Student: The target is [ribosomal protein bS18]-alanine N-acetyltransferase from Ruminococcus.

Target sequence: MQQKVEIVPAAEADLPEILSLAKAAFPDPWTEQQFRQTMCCCYNRIWCARAAGEFCGYAAVSLAGDAVNLDDIAVAPAFRRQGIGRQLLDWAHRQFPENEFWLEVRESNAAAIALYESAGYRQVGFRKRYYRDPEEGAVLMTREVKKT

Starting nanobody, numbered sequentially along the chain: EVQLQASGGGLVQAGGSLRLSCAASGRTDSIYFTAWFRQAPGKEREFVTAIDLLIGAASYTDSVKGRFTISRDNAKNTVYLEMNSLKPEDTAVYYCATSERGSWRDFYLEEYYDYWGQGTQVTVSS

This is the structural model for those sequences.
């Protein structure tokens, strides 16, 4: 089952919904000030997904030299299990088709790890004690550039 | 707890070069990012560059791209900043900082760095 969405750059008007979702999805989310700073920053991209105008989720990436780091990806509860997480991920990959992608994920988050593996990511490292509340290690994953 | 020692600053002519060092000691096995920030007289401290100590990926603020290179020597727990083609605008106190929790999302934000060095003065004369 797959919900059709439009994915566009996040605007200031999107912040209330992004902040609400981030607080629900992540133990240590960015503050409003941090999101505002990243929306104006050349090192970042933030996109929202909307279905018929209704907010479905967001993704955020950072430009780390020749690599792109997937910082956040989250789907609103009412829109989960409709393929939106994968659509956001695929969208980000299409914006940077010649870049490797990198991410960290809580080692206990089997569902997210499975999603990333289905999208071509592989586990390549580990950062101990990386996350807080609760303290937990991070699995480091990468997606290589597809060769033509 | 991690301690950072920044060094290598000095006075140079425009067009010159300097190499800064940031040596880490203490509990260095859980720091993953090191960055350089700088503060010019009368200005707020600003991000210059960062490196991921595990994978070696680096990012730079636009004004230093192509002139500055950050690198690491993990055996010595030291990060270097090679500064070439220096300009008077590069005059500042340069600070290194490290993070246990830093990520490429937050690498340019001061509040995500847990440990800070004392700073080293770089002065570029015209």

Tutor: All structures and outcomes here are computed predictions, not measurements.

Student: The first variant makes the binder edits R105D and Y112F in CDR3. What happens?

Tutor: R105 lies against target W30 and D71 and forms a salt bridge with D72, while Y112 hydrogen-bonds to target Q34. Predicted affinity falls sharply, and no reliable binding arrangement emerges. Aspartate may be repelled by that acidic patch, though neither edit is tested alone.

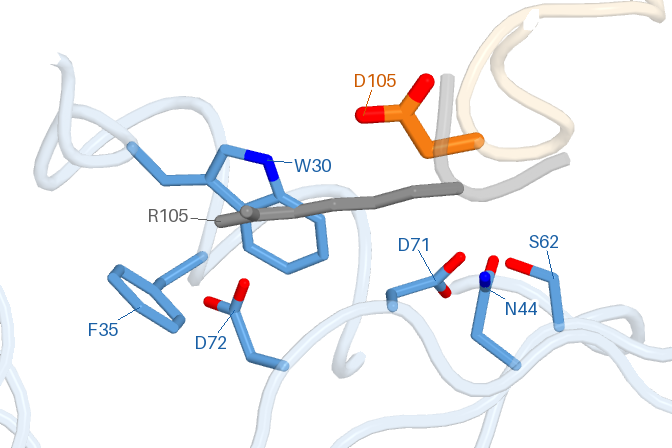
R105D near target W30, D71 and D72, with the old side chain gray, the new one orange and target residues blue. Dashes in these pictures mark polar contacts in a single prediction; the discussion ignores those that don't recur across predictions.

Student: Back on the starting design, what about F33Y in CDR1?

Tutor: F33 only grazes target R127. The variant is predicted to bind more weakly. It cannot be placed with confidence, so the contacts don't explain the added hydroxyl's cost.

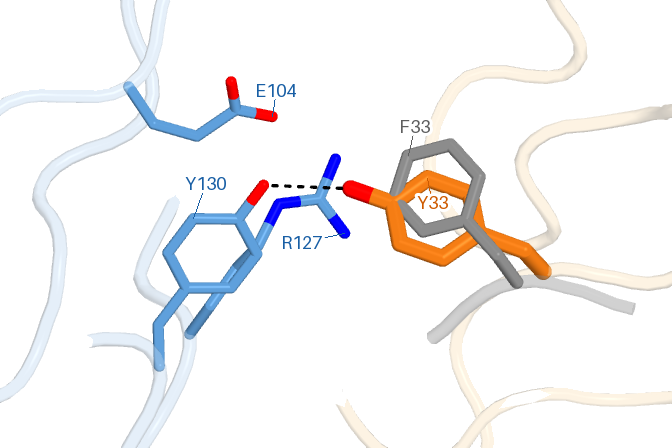
F33Y beside target E104, R127 and Y130.

Student: And A57I, D106G and E111S together?

Tutor: A57 in CDR2 brushes target A64. In CDR3, D106 hydrogen-bonds to target W30, and E111 has no stable partner. The modelled interface improves, making this the best design so far. I57 reaches target A67 and W102, G106 skims target S62, and S111 stays free. Added hydrophobic contact may outweigh several lost hydrogen bonds, but the credit belongs to the set.

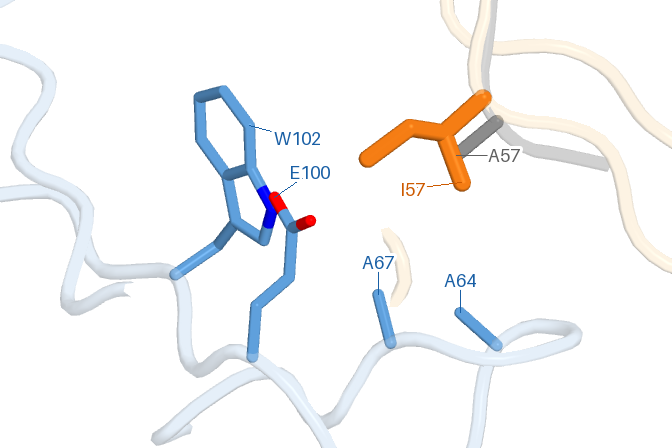
A57I among target A64, A67 and W102.

Student: Building on that, what does S59F do?

Tutor: S59 in CDR2 rests on target A64 and hydrogen-bonds to the backbone of G65. The calculation disfavors the edit. Phenylalanine keeps the A64 contact but loses the bond, and may be too bulky here, despite new contacts in CDR3.

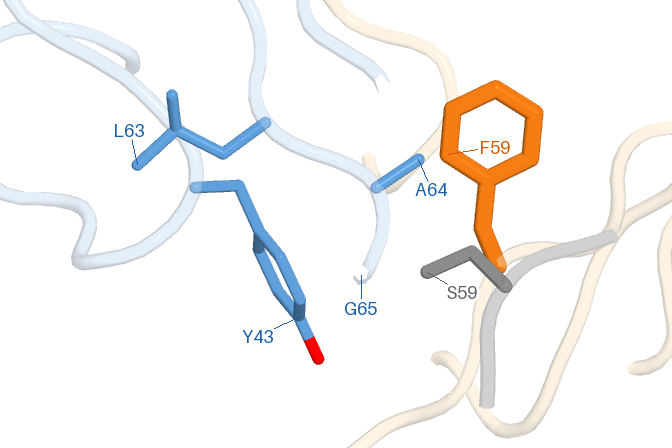
S59F near target A64 and G65.

Student: How about Y32F, S59Y and R105F?

Tutor: Y32 in CDR1 lies against target R127 and hydrogen-bonds to the backbone of K128; S59 and R105 have the partners already described. Predicted affinity falls. F32 meets target Y130, Y59 keeps target A64, and F105 nestles among target W30, F35, T38, I46, A60 and D71. That packing may not repay the lost hydrogen bonds and salt bridge.

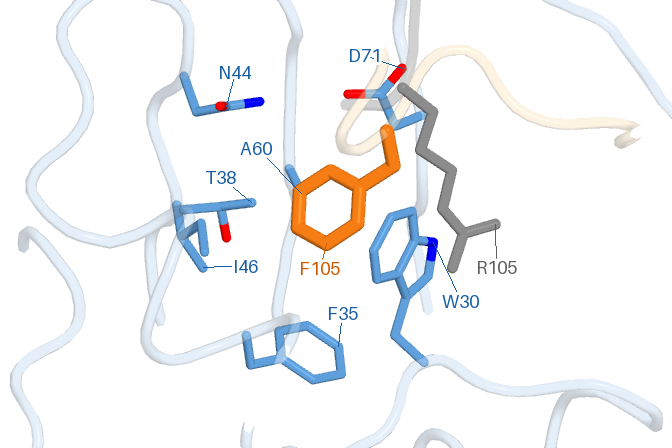
R105F among target W30, F35, T38, I46, A60 and D71.

Student: What if Y32V, D52R and S59T are combined?

Tutor: Y32 and S59 bond to the target's backbone, and D52 in CDR2 forms a salt bridge with target R127. This variant is strongly disfavored by the calculation, with no dependable model of the complex. Arginine facing arginine is a plausible cause, though the other edits could contribute.

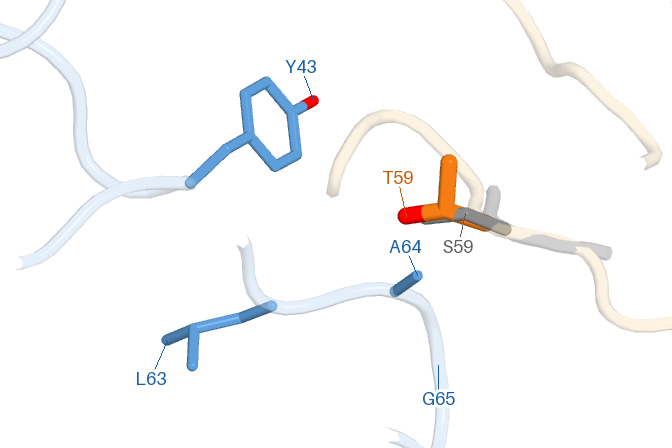
S59T near target A64 and G65.

Student: What does A58S in CDR2 do?

Tutor: A58 lightly touches target A64 and G65. The variant is predicted to bind more tightly and becomes the best design so far. Serine touches them just as lightly, and binder Y112 loses its hydrogen bond to target Q34, so the contacts leave the gain unexplained.

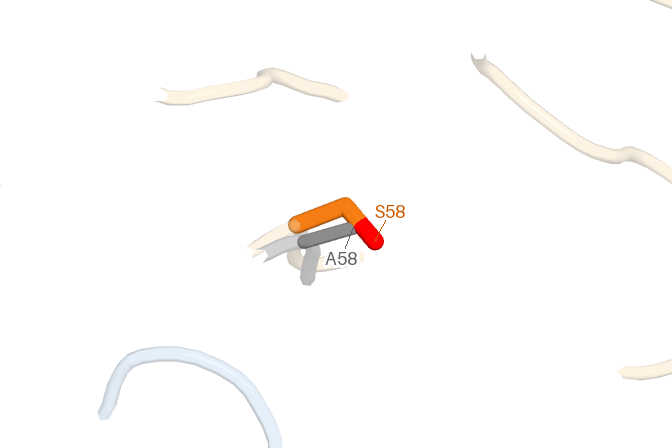
A58S, with no target residue close enough to draw.

Student: And S103Q in CDR3?

Tutor: S103 grazes target E104 and Y130. Predicted affinity is about the same, so serine stays. Q103 bonds to Y130 through its backbone, which suggests the longer side chain adds little.

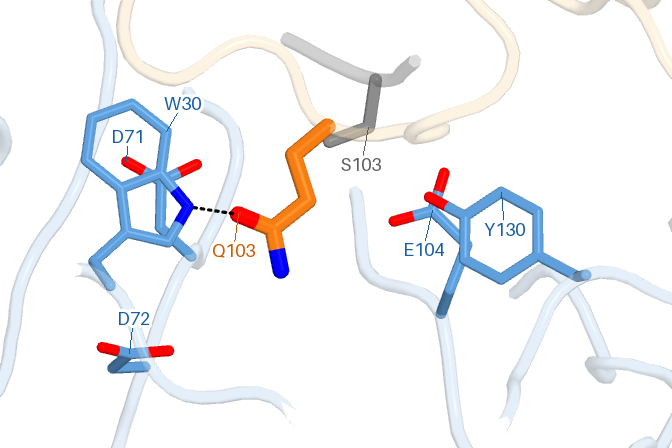
S103Q near target E104 and Y130.

Student: How does S59N fare?

Tutor: In the best design so far, S59 rests on target A64. The modelled interface deteriorates. Asparagine keeps that contact and bonds to the backbone of target L63, but binder F47 and Y108 lose packing against target Y43 and N44, respectively. A larger residue here may disturb the surrounding fit.

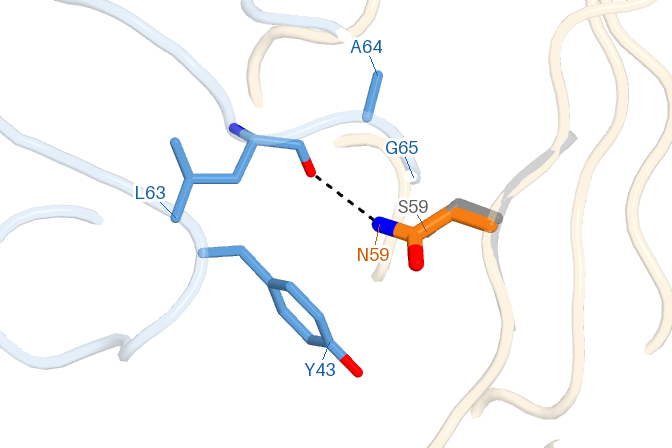
S59N beside target Y43, L63 and A64.

Student: What about W104I with R105V?

Tutor: W104 covers target A64 and N69 and bonds through its backbone to S62, while R105 pairs with target D72. The variant is predicted to bind far more weakly. I104 retains only N69; V105 still touches target W30 and D71 but has no salt bridge. The shorter pair probably underfills the site.

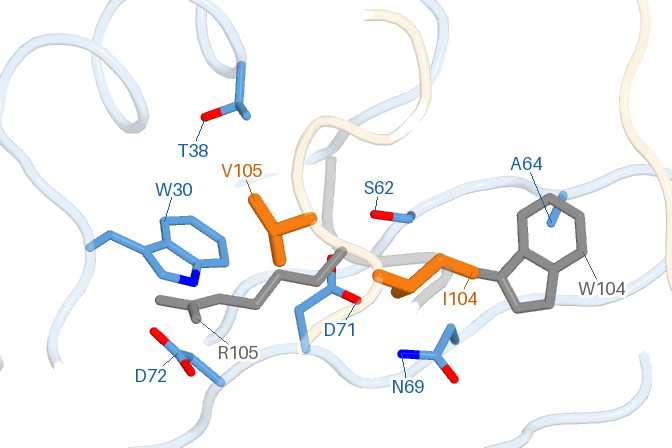
W104I and R105V among target W30, S62, A64, N69, D71 and D72.

Student: And S30W with Y108P?

Tutor: S30 in CDR1 brushes target R129. Y108 in CDR3 contacts target C41, Y43 and N44, hydrogen-bonding to the last. Predicted affinity rises, and both edits are carried forward. The binder's new W30 lies against R129, P108 keeps C41 and Y43, and binder S103 and F107 gain contacts with target Y130 and S62, respectively. An aromatic ring against arginine could help, as could a stiffer loop.

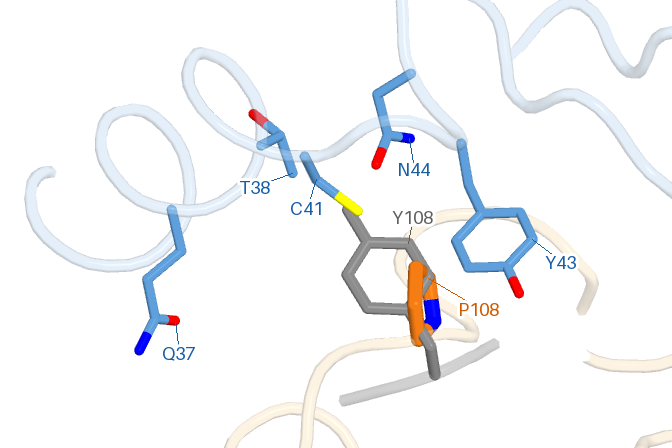
Y108P beside target C41, Y43 and N44.

Student: What does I55T in CDR2 do?

Tutor: I55 leans on target W102. The modelled interface is essentially unchanged, and isoleucine stays. Threonine makes the same contact, perhaps because it is similarly branched.

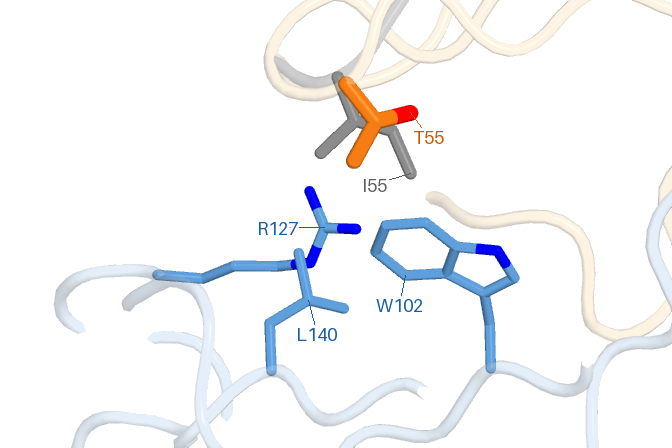
I55T near target W102, R127 and L140.

Student: How about D52N?

Tutor: D52 forms the salt bridge with target R127. Predicted affinity falls. Asparagine merely grazes target E104, and binder S103 loses its bond to target Y130. Since the shape hardly changes, the charge probably matters.

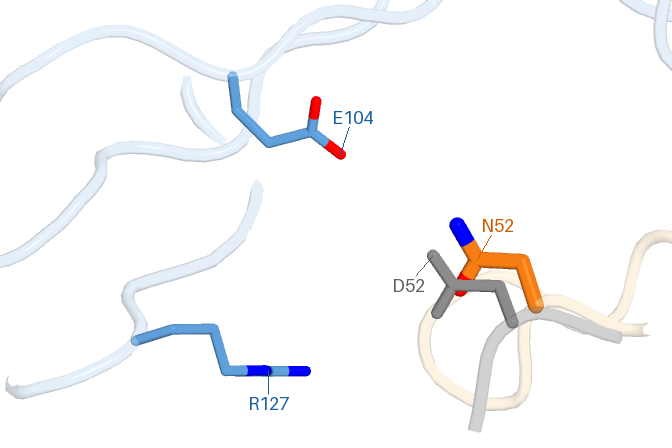
D52N beside target E104 and R127.

Student: And D29E in CDR1?

Tutor: D29 forms a salt bridge with target R129. The calculation has no clear preference, so aspartate stays. Glutamate scarcely touches R129, suggesting this bridge contributes little.

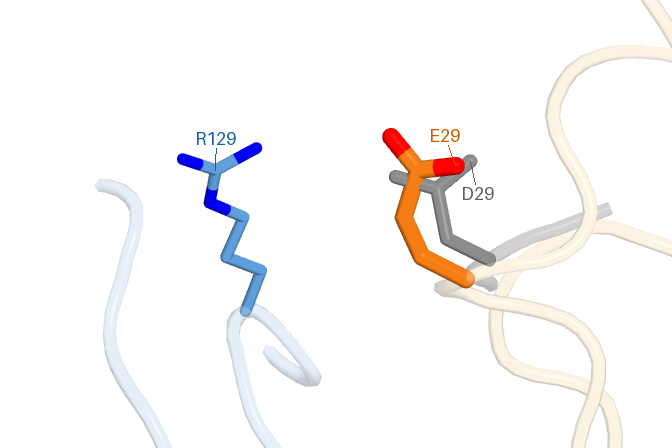
D29E beside target R129.

Student: What happens with Y32G, I55L and S103R?

Tutor: Y32 contacts target R127, K128 and Y130, I55 touches target W102, and S103 bonds to target Y130. The modelled interface deteriorates greatly. G32 barely reaches R127, L55 moves to target L140, and R103 pairs with target D28 while contacting Y130. The binder shifts, and its F47 and S59 lose their contacts. Removing the tyrosine ring may unseat it, though the edits cannot be separated.

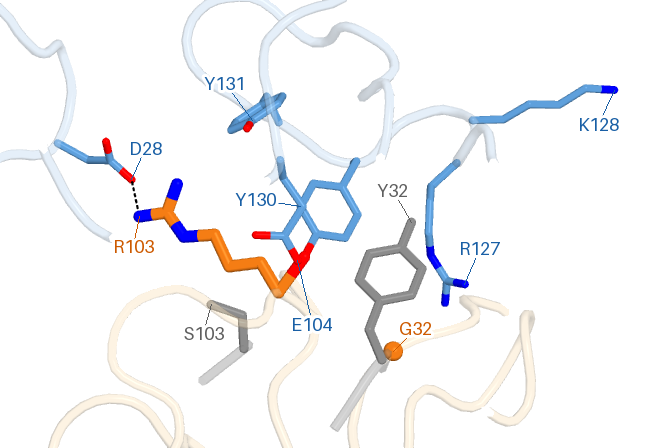
S103R and Y32G near target D28, R127, K128 and Y130.

Student: Which design is best overall?

Tutor: The one carrying S30W, A57I, A58S, D106G, Y108P and E111S. It is predicted to bind far more tightly than the start, with a confidently modelled interface.

Final sequence: EVQLQASGGGLVQAGGSLRLSCAASGRTDWIYFTAWFRQAPGKEREFVTAIDLLIGISSYTDSVKGRFTISRDNAKNTVYLEMNSLKPEDTAVYYCATSERGSWRGFPLESYYDYWGQGTQVTVSS

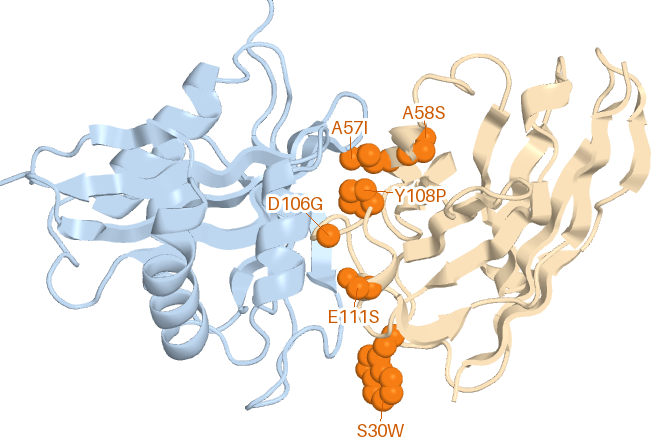
The final complex, with the target pale blue, the binder pale orange and side chains that differ from the start as orange spheres.

Student: So what does this target want from a binder?

Tutor: The predictions favor a negative charge at binder position 52, facing target R127, a small serine at 59 against target A64, serine over alanine at 58, and phenylalanine over tyrosine at 33. Single edits support each of these.

Combined edits suggest keeping binder Y32 for its ring and hydrogen bond, bulky W104 over target A64 and N69, and positive R105 beside target D71 and D72. The favored combinations also put hydrophobic isoleucine at 57 against target W102, tryptophan at 30 against target R129, and proline at 108 against target C41 and Y43.

The predictions argue against enlarging binder position 59, removing or reversing the charges at 52 and 105, and shrinking 32 or 104. Extra contacts alone are a poor guide, since several variants gain them and are still predicted to bind more weakly.